Editing a minibinder against a Streptomyces VVA0879 family protein

Our target was a VVA0879 family protein from Streptomyces, or possibly one domain of it: MNGEPRVLTQDELWAEARERFGQAPQDWAFQCPSCGDIATGHDIRQALLHHPRKAEGLSRDAEYTEVLGQECIGRVLGKTAGRGCQYAAFGFIHGPWQVAIPYRTKPMYCFPLAPAPAGEQGAGQ

Our starting point was a three-helix minibinder of 72 residues: NFFEEERRENERIRRELEEEIRELRRRLRNDPEARRAIEIAEHFIERASEYGFSLFMLLMINEIIERLRRQQ

Co-folded model of the target and the binder:
């Protein structure tokens, strides 16, 4: 994992994610800094559909944006799923990345983006 | 207290976002694509008002607002 802390603006995060994974946030992958699990928005959405977390109505579709970049997929799937862990980057628990948002006075903690898919970055180091 | 400060900041953010959305809704009322985007932002704001603002909820709302402002 890239262990170096980073503070990014939204534009910087968006540019990196779009270059690496494409335009749709559901295709963007983040890597858990604790266990190394890599999950996309699609993976999180699927996990939430099978493991709904919120009260009826508001969470039936299970919004992946509430999880992506801040919670390991294991928090959705549960401890026995054999994938992910219970790590989350909010409150007093940190992610290595922080994202500055115009409407907040403090940056929000974030998981790092995962490396690019194999073929270009995984081989090059 | 820390938790009280966070709640007040979230309320301030909500009010600010709602005002910006209201302005965009008024200005772009005859643009169906903009209206759809505004509805998505309003959905995120409503969810965040009940459960707090997550990172990506704020990022998505801001992206919608900035994109719509750039259209004019």
């Amino acid at each position: 994992m890239n262990g170096e802390p980073r503070v990014l603006t939204q534009d910087e995060l968006w540019a990196e994610a779009r270059e690496r994974f494409g335009q749709a946030p559901q295709d963007w992958a983040f890597q858990c800094p604790s266990c190394g699990d890599i999950a996309t928005g699609h993976d999180i959405r699927q996990a939430l559909l099978h493991h709904p977390r919120k009260a009826e109505g508001l969470s039936r579709d299970a919004e992946y944006t509430e999880v992506l970049g801040q919670e390991c997929i294991g928090r959705v799937l549960g401890k026995t799923a054999g994938r992910g862990c219970q790590y989350a980057a909010f409150g007093f628990i940190h992610g290595p990345w922080q994202v500055a948002i115009p409407y907040r006075t403090k940056p929000m903690y974030c998981f790092p983006l995962a490396p690019a898919p194999a073929g270009e970055q995984g081989a090059g180091q | 207290n820390f938790f009280e400060e966070e709640r007040r900041e979230n309320e301030r953010i909500r009010r600010e976002l709602e005002e910006e959305i209201r302005e965009l809704r008024r200005r772009l009322r005859n643009d169906p694509e903009a209206r759809r985007a505004i509805e998505i932002a309003e959905h995120f704001i409503e969810r965040a008002s009940e459960y707090g603002f997550s990172l990506f909820m704020l990022l998505m709302i801001n992206e919608i607002i900035e994109r719509l402002r750039r259209q004019q």

Let's begin with the site. Binder helix 3 set L55, F56 and L59 against a largely hydrophobic patch that included the target's W14, W28, F30, L68, I101 and M108. Helix 1 ran along the target loop carrying Y103, R104 and T105, while helix 2 met the target's E63, T65 and E66.

These structures and all effects on binding came from computational prediction, so take them as plausible guesses rather than measurements. Each design was made from, and compared with, the best one so far, which I'll call the baseline.

1. Assuming the binder acquired E9S/F56M, the complex was predicted to be about as stable as before. Binder E9 had hydrogen bonded to target T105, whereas the shorter serine only grazed target R104. M56 kept the phenylalanine's contacts with target W28, F30, T65 and L68 but lost W14, suggesting that a flexible hydrophobic chain could cover much of the same patch. The starting design remained the baseline.

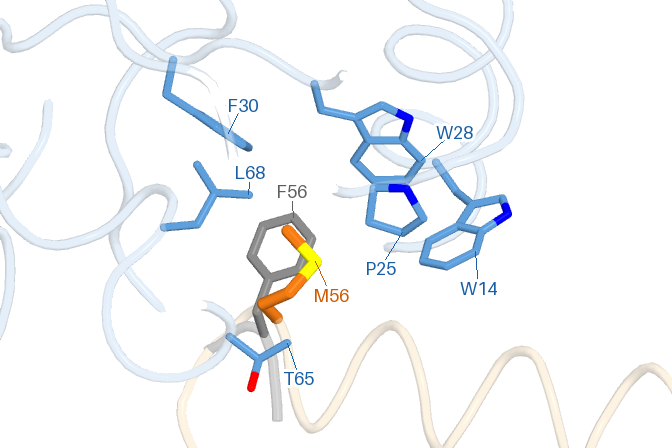
F56M beside target W14, W28, F30, T65 and L68, with the old side chain gray, the new one orange and target residues blue. Here and below, any dashes link polar atoms that lie close in one sampled model; the text counts only contacts that most of the models share.

2. Against the baseline, E9K/L59I likely lost on binding, and by a wide margin. Binder E9 had bonded to target T105, and L59 had rested on target Q10, W14 and I101. The variant could not be placed reliably on the target, so there were no new contacts to explain the loss. Repulsion between the lysine and target R104 was one possibility. Neither edit was kept.

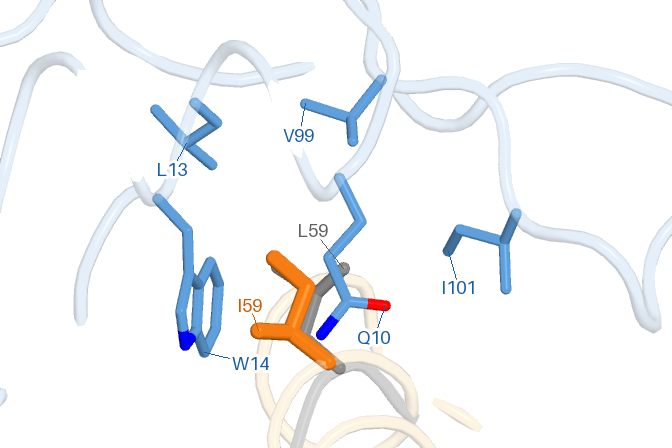
L59I, with the variant laid onto the earlier design's pose, near target Q10, L13, W14 and I101.

3. Once F56M/E63H was introduced, the binder became a tighter binder in the prediction. Binder E63 had touched target W14 and formed a salt bridge with R18. Histidine gave up that bridge but both lay against W14 and hydrogen bonded to it. M56 sat among target P25, W28, T65 and L68. Since F56M had earlier been part of a tie, the histidine plausibly helped, although it was never tested alone. This pair entered the baseline.

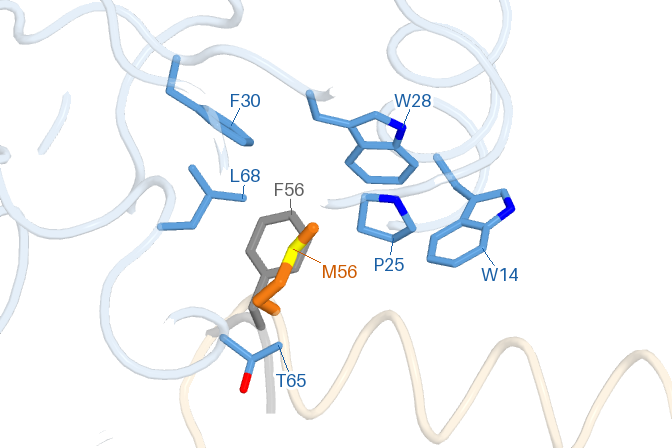
F56M among target W14, P25, W28, F30, T65 and L68.

4. With S54D/L59A installed, the design was expected to prove an inferior binder. It also docked differently. Binder residue 54 traded a hydrogen bond to the backbone of target T65 for one from its own backbone to target Y103. Binder residue 59 moved from target Q10, L13 and W14 to W14, P25 and W28. Perhaps alanine was too small to hold helix 3 in place, and the baseline stood.

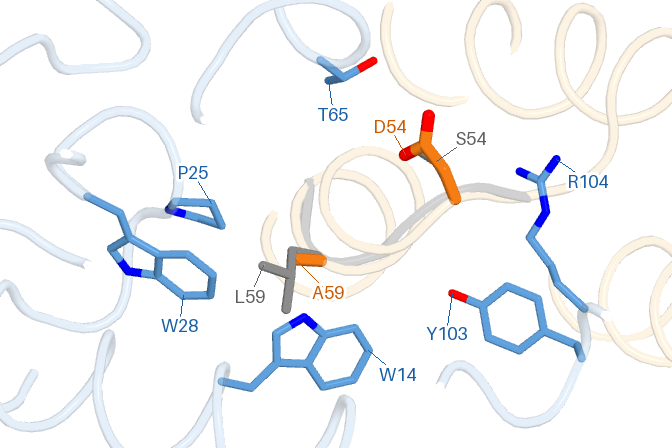
S54D/L59A, with the old binder laid onto the new pose, near target W14, P25, W28, T65 and Y103.

5. Assuming the binder took on S54D/M57A, the modelled complex was about as stable as the baseline, which stayed. D54 lost the serine's hydrogen bond to target T65, while binder M57 had only brushed the target and left alanine little to lose. Because S54D was tolerated here, L59A looked the likelier cause of the previous setback.

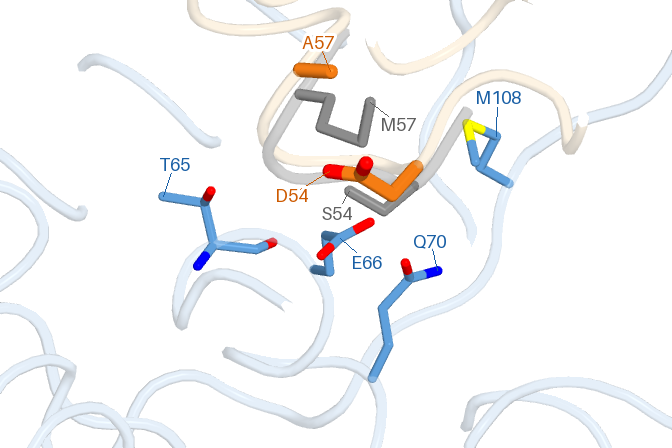
S54D/M57A beside target T65, E66, Q70 and M108.

6. Against the baseline, F2L/Y51F likely tied on binding. Binder residue 2 shifted from target G91 to F92, and residue 51, without its hydroxyl, kept target L58 but lost A55. Neither the ring at position 2 nor that hydroxyl appeared essential, and the edits were set aside.

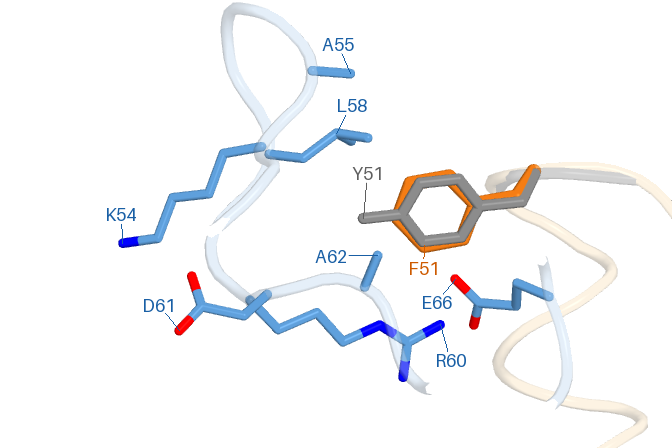
Y51F near target A55, L58, R60 and E66.

7. Once E9R/E50R was introduced, predicted binding became far weaker. Binder R9 lost the glutamate's hydrogen bonds to target T105 and put a positive charge beside target R104. The salt bridges from binder E5 and E6 to target K106 and R104 also disappeared, and R50 only skimmed target L58, where E50 had rested. Repulsion from the basic loop would fit both this result and the one with E9K, although each involved a second edit. The pair was dropped.

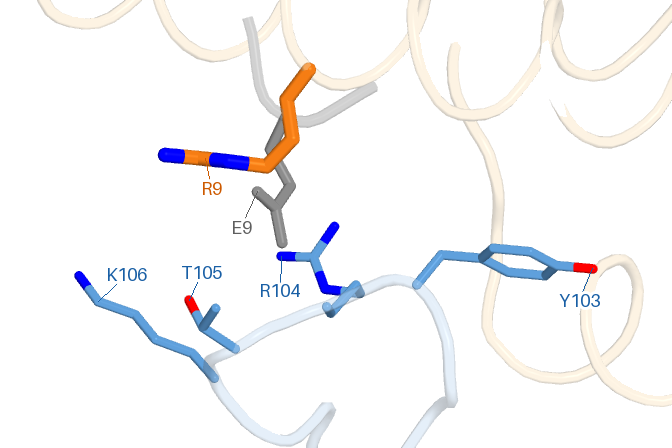
E9R beside target Y103, R104, T105 and K106.

8. With E6D/F53A installed, the design was predicted to be a far inferior binder, and it was discarded. Aspartate kept the charge of binder E6 but, one carbon shorter, no longer made the salt bridge to target R104. Binder residue 53 scarcely met target M108 before or after. The lost bridge offered one explanation, but removing the phenylalanine might also have unsettled the binder's own fold.

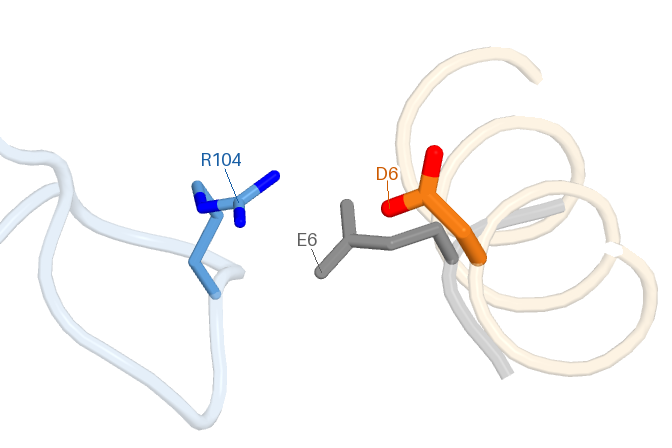
E6D and target R104.

9. Assuming the binder acquired L59I/Q71L, the computed stability of the complex hardly changed, so the baseline stayed. Isoleucine kept the leucine's contacts with target Q10 and W14 while losing L13, and binder residue 71 made no lasting contact in either form. This tolerance of L59I, though on a newer baseline, pointed toward E9K as the trouble in design 2.

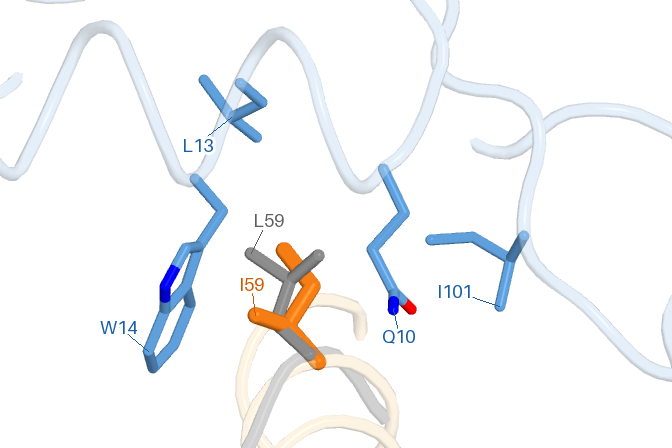
L59I against target Q10, L13, W14 and I101.

10. Against the baseline, Y51K/L58Q likely won on binding. Binder Y51 had leaned on target A55 and L58, whereas lysine formed a salt bridge with target E66. Binder Q58 preserved the leucine's packing against target I101 and M108 and added a hydrogen bond to R104. Elsewhere, binder N10 bonded to target R104, and binder E50 paired with target R60. Both new side chains seemed to suit their charged neighbours, and they were carried forward together.

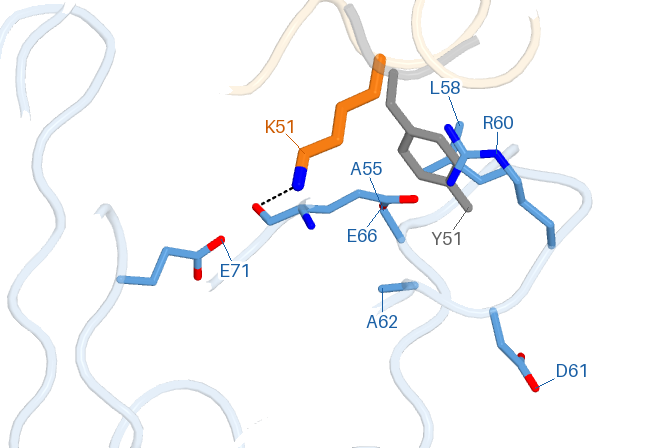
Y51K near target A55, L58, R60 and E66.

11. Once E16I/M60I was introduced, the modelled binder became tighter still. Both positions kept their partners, target Y103 for residue 16 and target W14 and P25 for residue 60. New packing appeared between binder E20 and target Y103, binder E9 and target R104, and binder M56 and target F30. Isoleucine, hydrophobic and less flexible than either predecessor, may have sat more snugly against the rings. This design became the baseline.

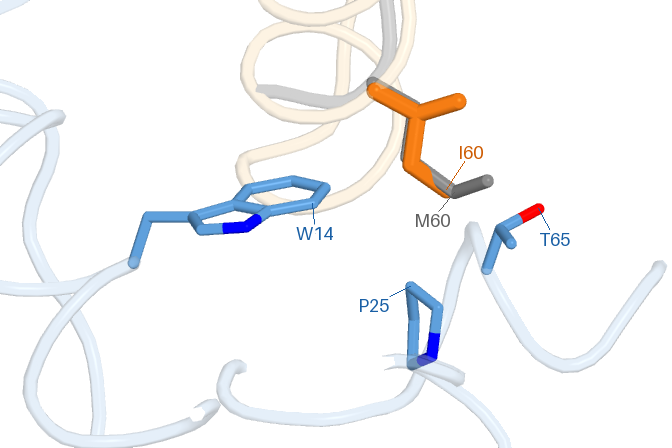
M60I beside target W14, P25 and T65.

12. With F2S/I60S installed, the design was expected to prove a poorer binder. Binder F2 had covered target G91 and F92, and I60 had covered target W14 and P25. The serines retained only a glancing contact from position 60 to W14. Small polar side chains presumably left these surfaces exposed, though the loss could not be divided between the edits. Neither was kept.

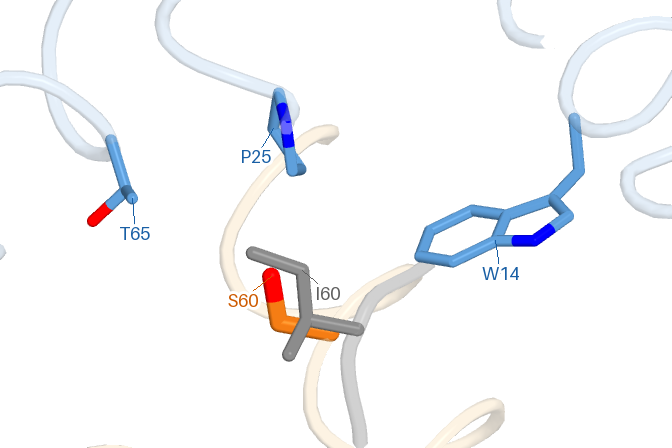
I60S beside target W14, P25 and T65.

13. Assuming the binder took on E9W/R47F, the complex was predicted to be less stable. W9 touched target T105 without the glutamate's hydrogen bonds. Binder R47 had made a salt bridge to target E66 and bonded to the backbone of D61, while phenylalanine simply lay against target E56, G57, L58 and E66. Binder H43 also lost its bond to target E63. The new contacts apparently could not repay the lost polar ones, and the baseline held.

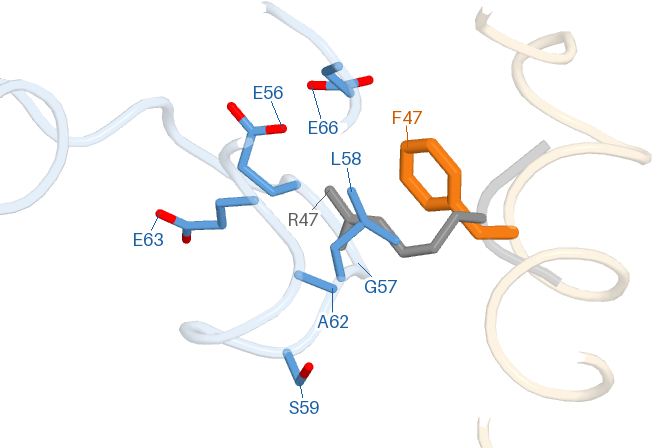
R47F among target E56, G57, L58, E63 and E66.

14. Against the baseline, F44L/R69N likely came out even on binding. Leucine met target T65 as the phenylalanine had, suggesting that this contact needed no aromatic ring. Binder residue 69 had no steady partner on the target either way. The edits were not adopted.

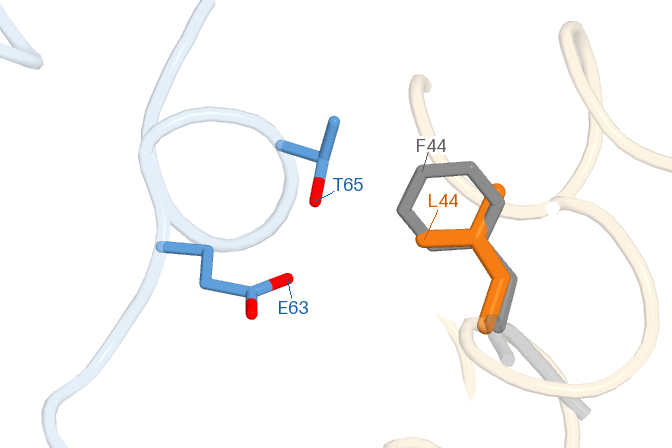
F44L near target E63 and T65.

15. Once M57Y/Q58I was introduced, the binder became weaker in the prediction. Tyrosine gained packing against target T65 and E66, which methionine had hardly reached, plus a hydrogen bond to that glutamate. Isoleucine kept target I101 and M108 but lost the glutamine's bond to R104, and binder N10 and E20 lost their bonds to target R104 and Y103. Those losses may have outweighed the gains, and the pair was dropped.

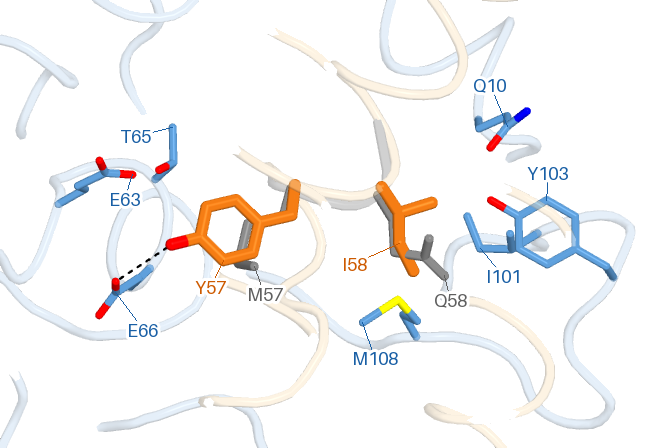
M57Y/Q58I among target T65, E66, I101, Y103 and M108.

16. With E9Y/R12T installed, the design was computed to be an inferior binder. Y9 retained contact with target R104 and the bond to the backbone of T105, but not the bond to its side chain. T12 lost the arginine's bond to the backbone of target Y103, and binder E6 and N10 let go of R104. Helix 1 seemed to have loosened its hold on the loop, and the baseline stayed.

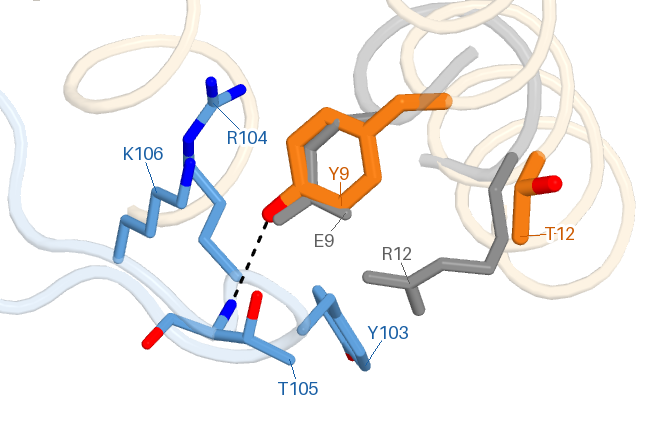
E9Y/R12T along target Y103, R104, T105 and K106.

17. Assuming the binder acquired F44L/M56L, the complex was expected to be about as stable as before. Binder L44 again met target T65. L56 kept the methionine's contacts with target P25, W28, T65 and L68, exchanging F30 for Y64. This patch appeared to accept several hydrophobic shapes, and the baseline was unchanged.

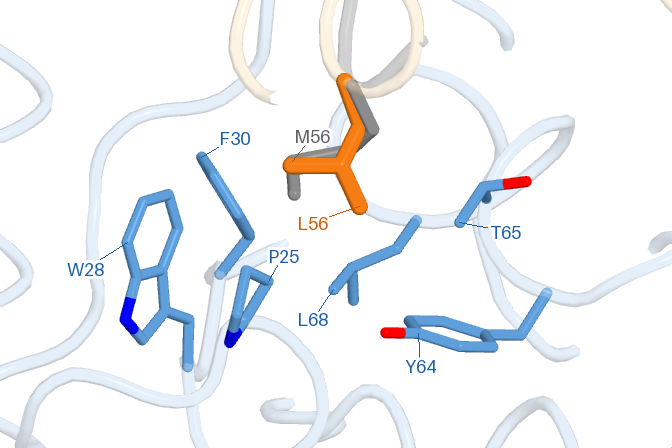
M56L among target P25, W28, F30, Y64, T65 and L68.

The best overall was therefore design 11, which carried E16I/Y51K/F56M/L58Q/M60I/E63H. It had a confidently modelled interface and was predicted to bind far better than the starting design.

Its sequence was: NFFEEERRENERIRRILEEEIRELRRRLRNDPEARRAIEIAEHFIERASEKGFSLMMQLIINHIIERLRRQQ

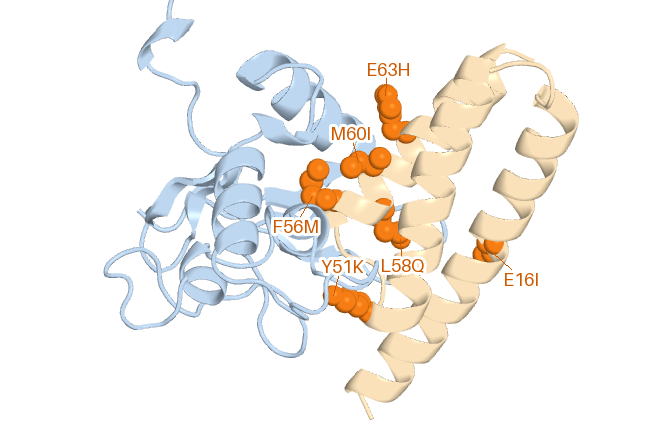
The whole final complex, with the target pale blue, the binder pale orange and the side chains that differ from the start as orange spheres.

So what did this target want from a binder? At the centre, the predictions favored substantial hydrophobic side chains on helix 3. Binder L55, never edited, lay against target V99, M108 and C110. Methionine or leucine served at position 56, leucine or isoleucine at 59, and isoleucine at 60, together covering the patch around target W14, P25 and W28. At its edge, the favored designs had histidine at 63 against target W14 and glutamine at 58 reaching target R104.

On the flanks, the predictions favored complementary charge. Helix 1 offered E6, E9 and N10 to the loop around target R104, with I13, I16 and L17 against target Y103. Helix 2 offered R47 and K51 to target E66, and E50 to target R60.

The changes to avoid, by the same predictions, were a positive charge or a large aromatic ring at binder position 9, where serine was tolerated, a shorter acid at 6, phenylalanine in place of R47, and small side chains at 59 or 60. Because the edits always came in pairs, each of these single-position preferences remained an inference.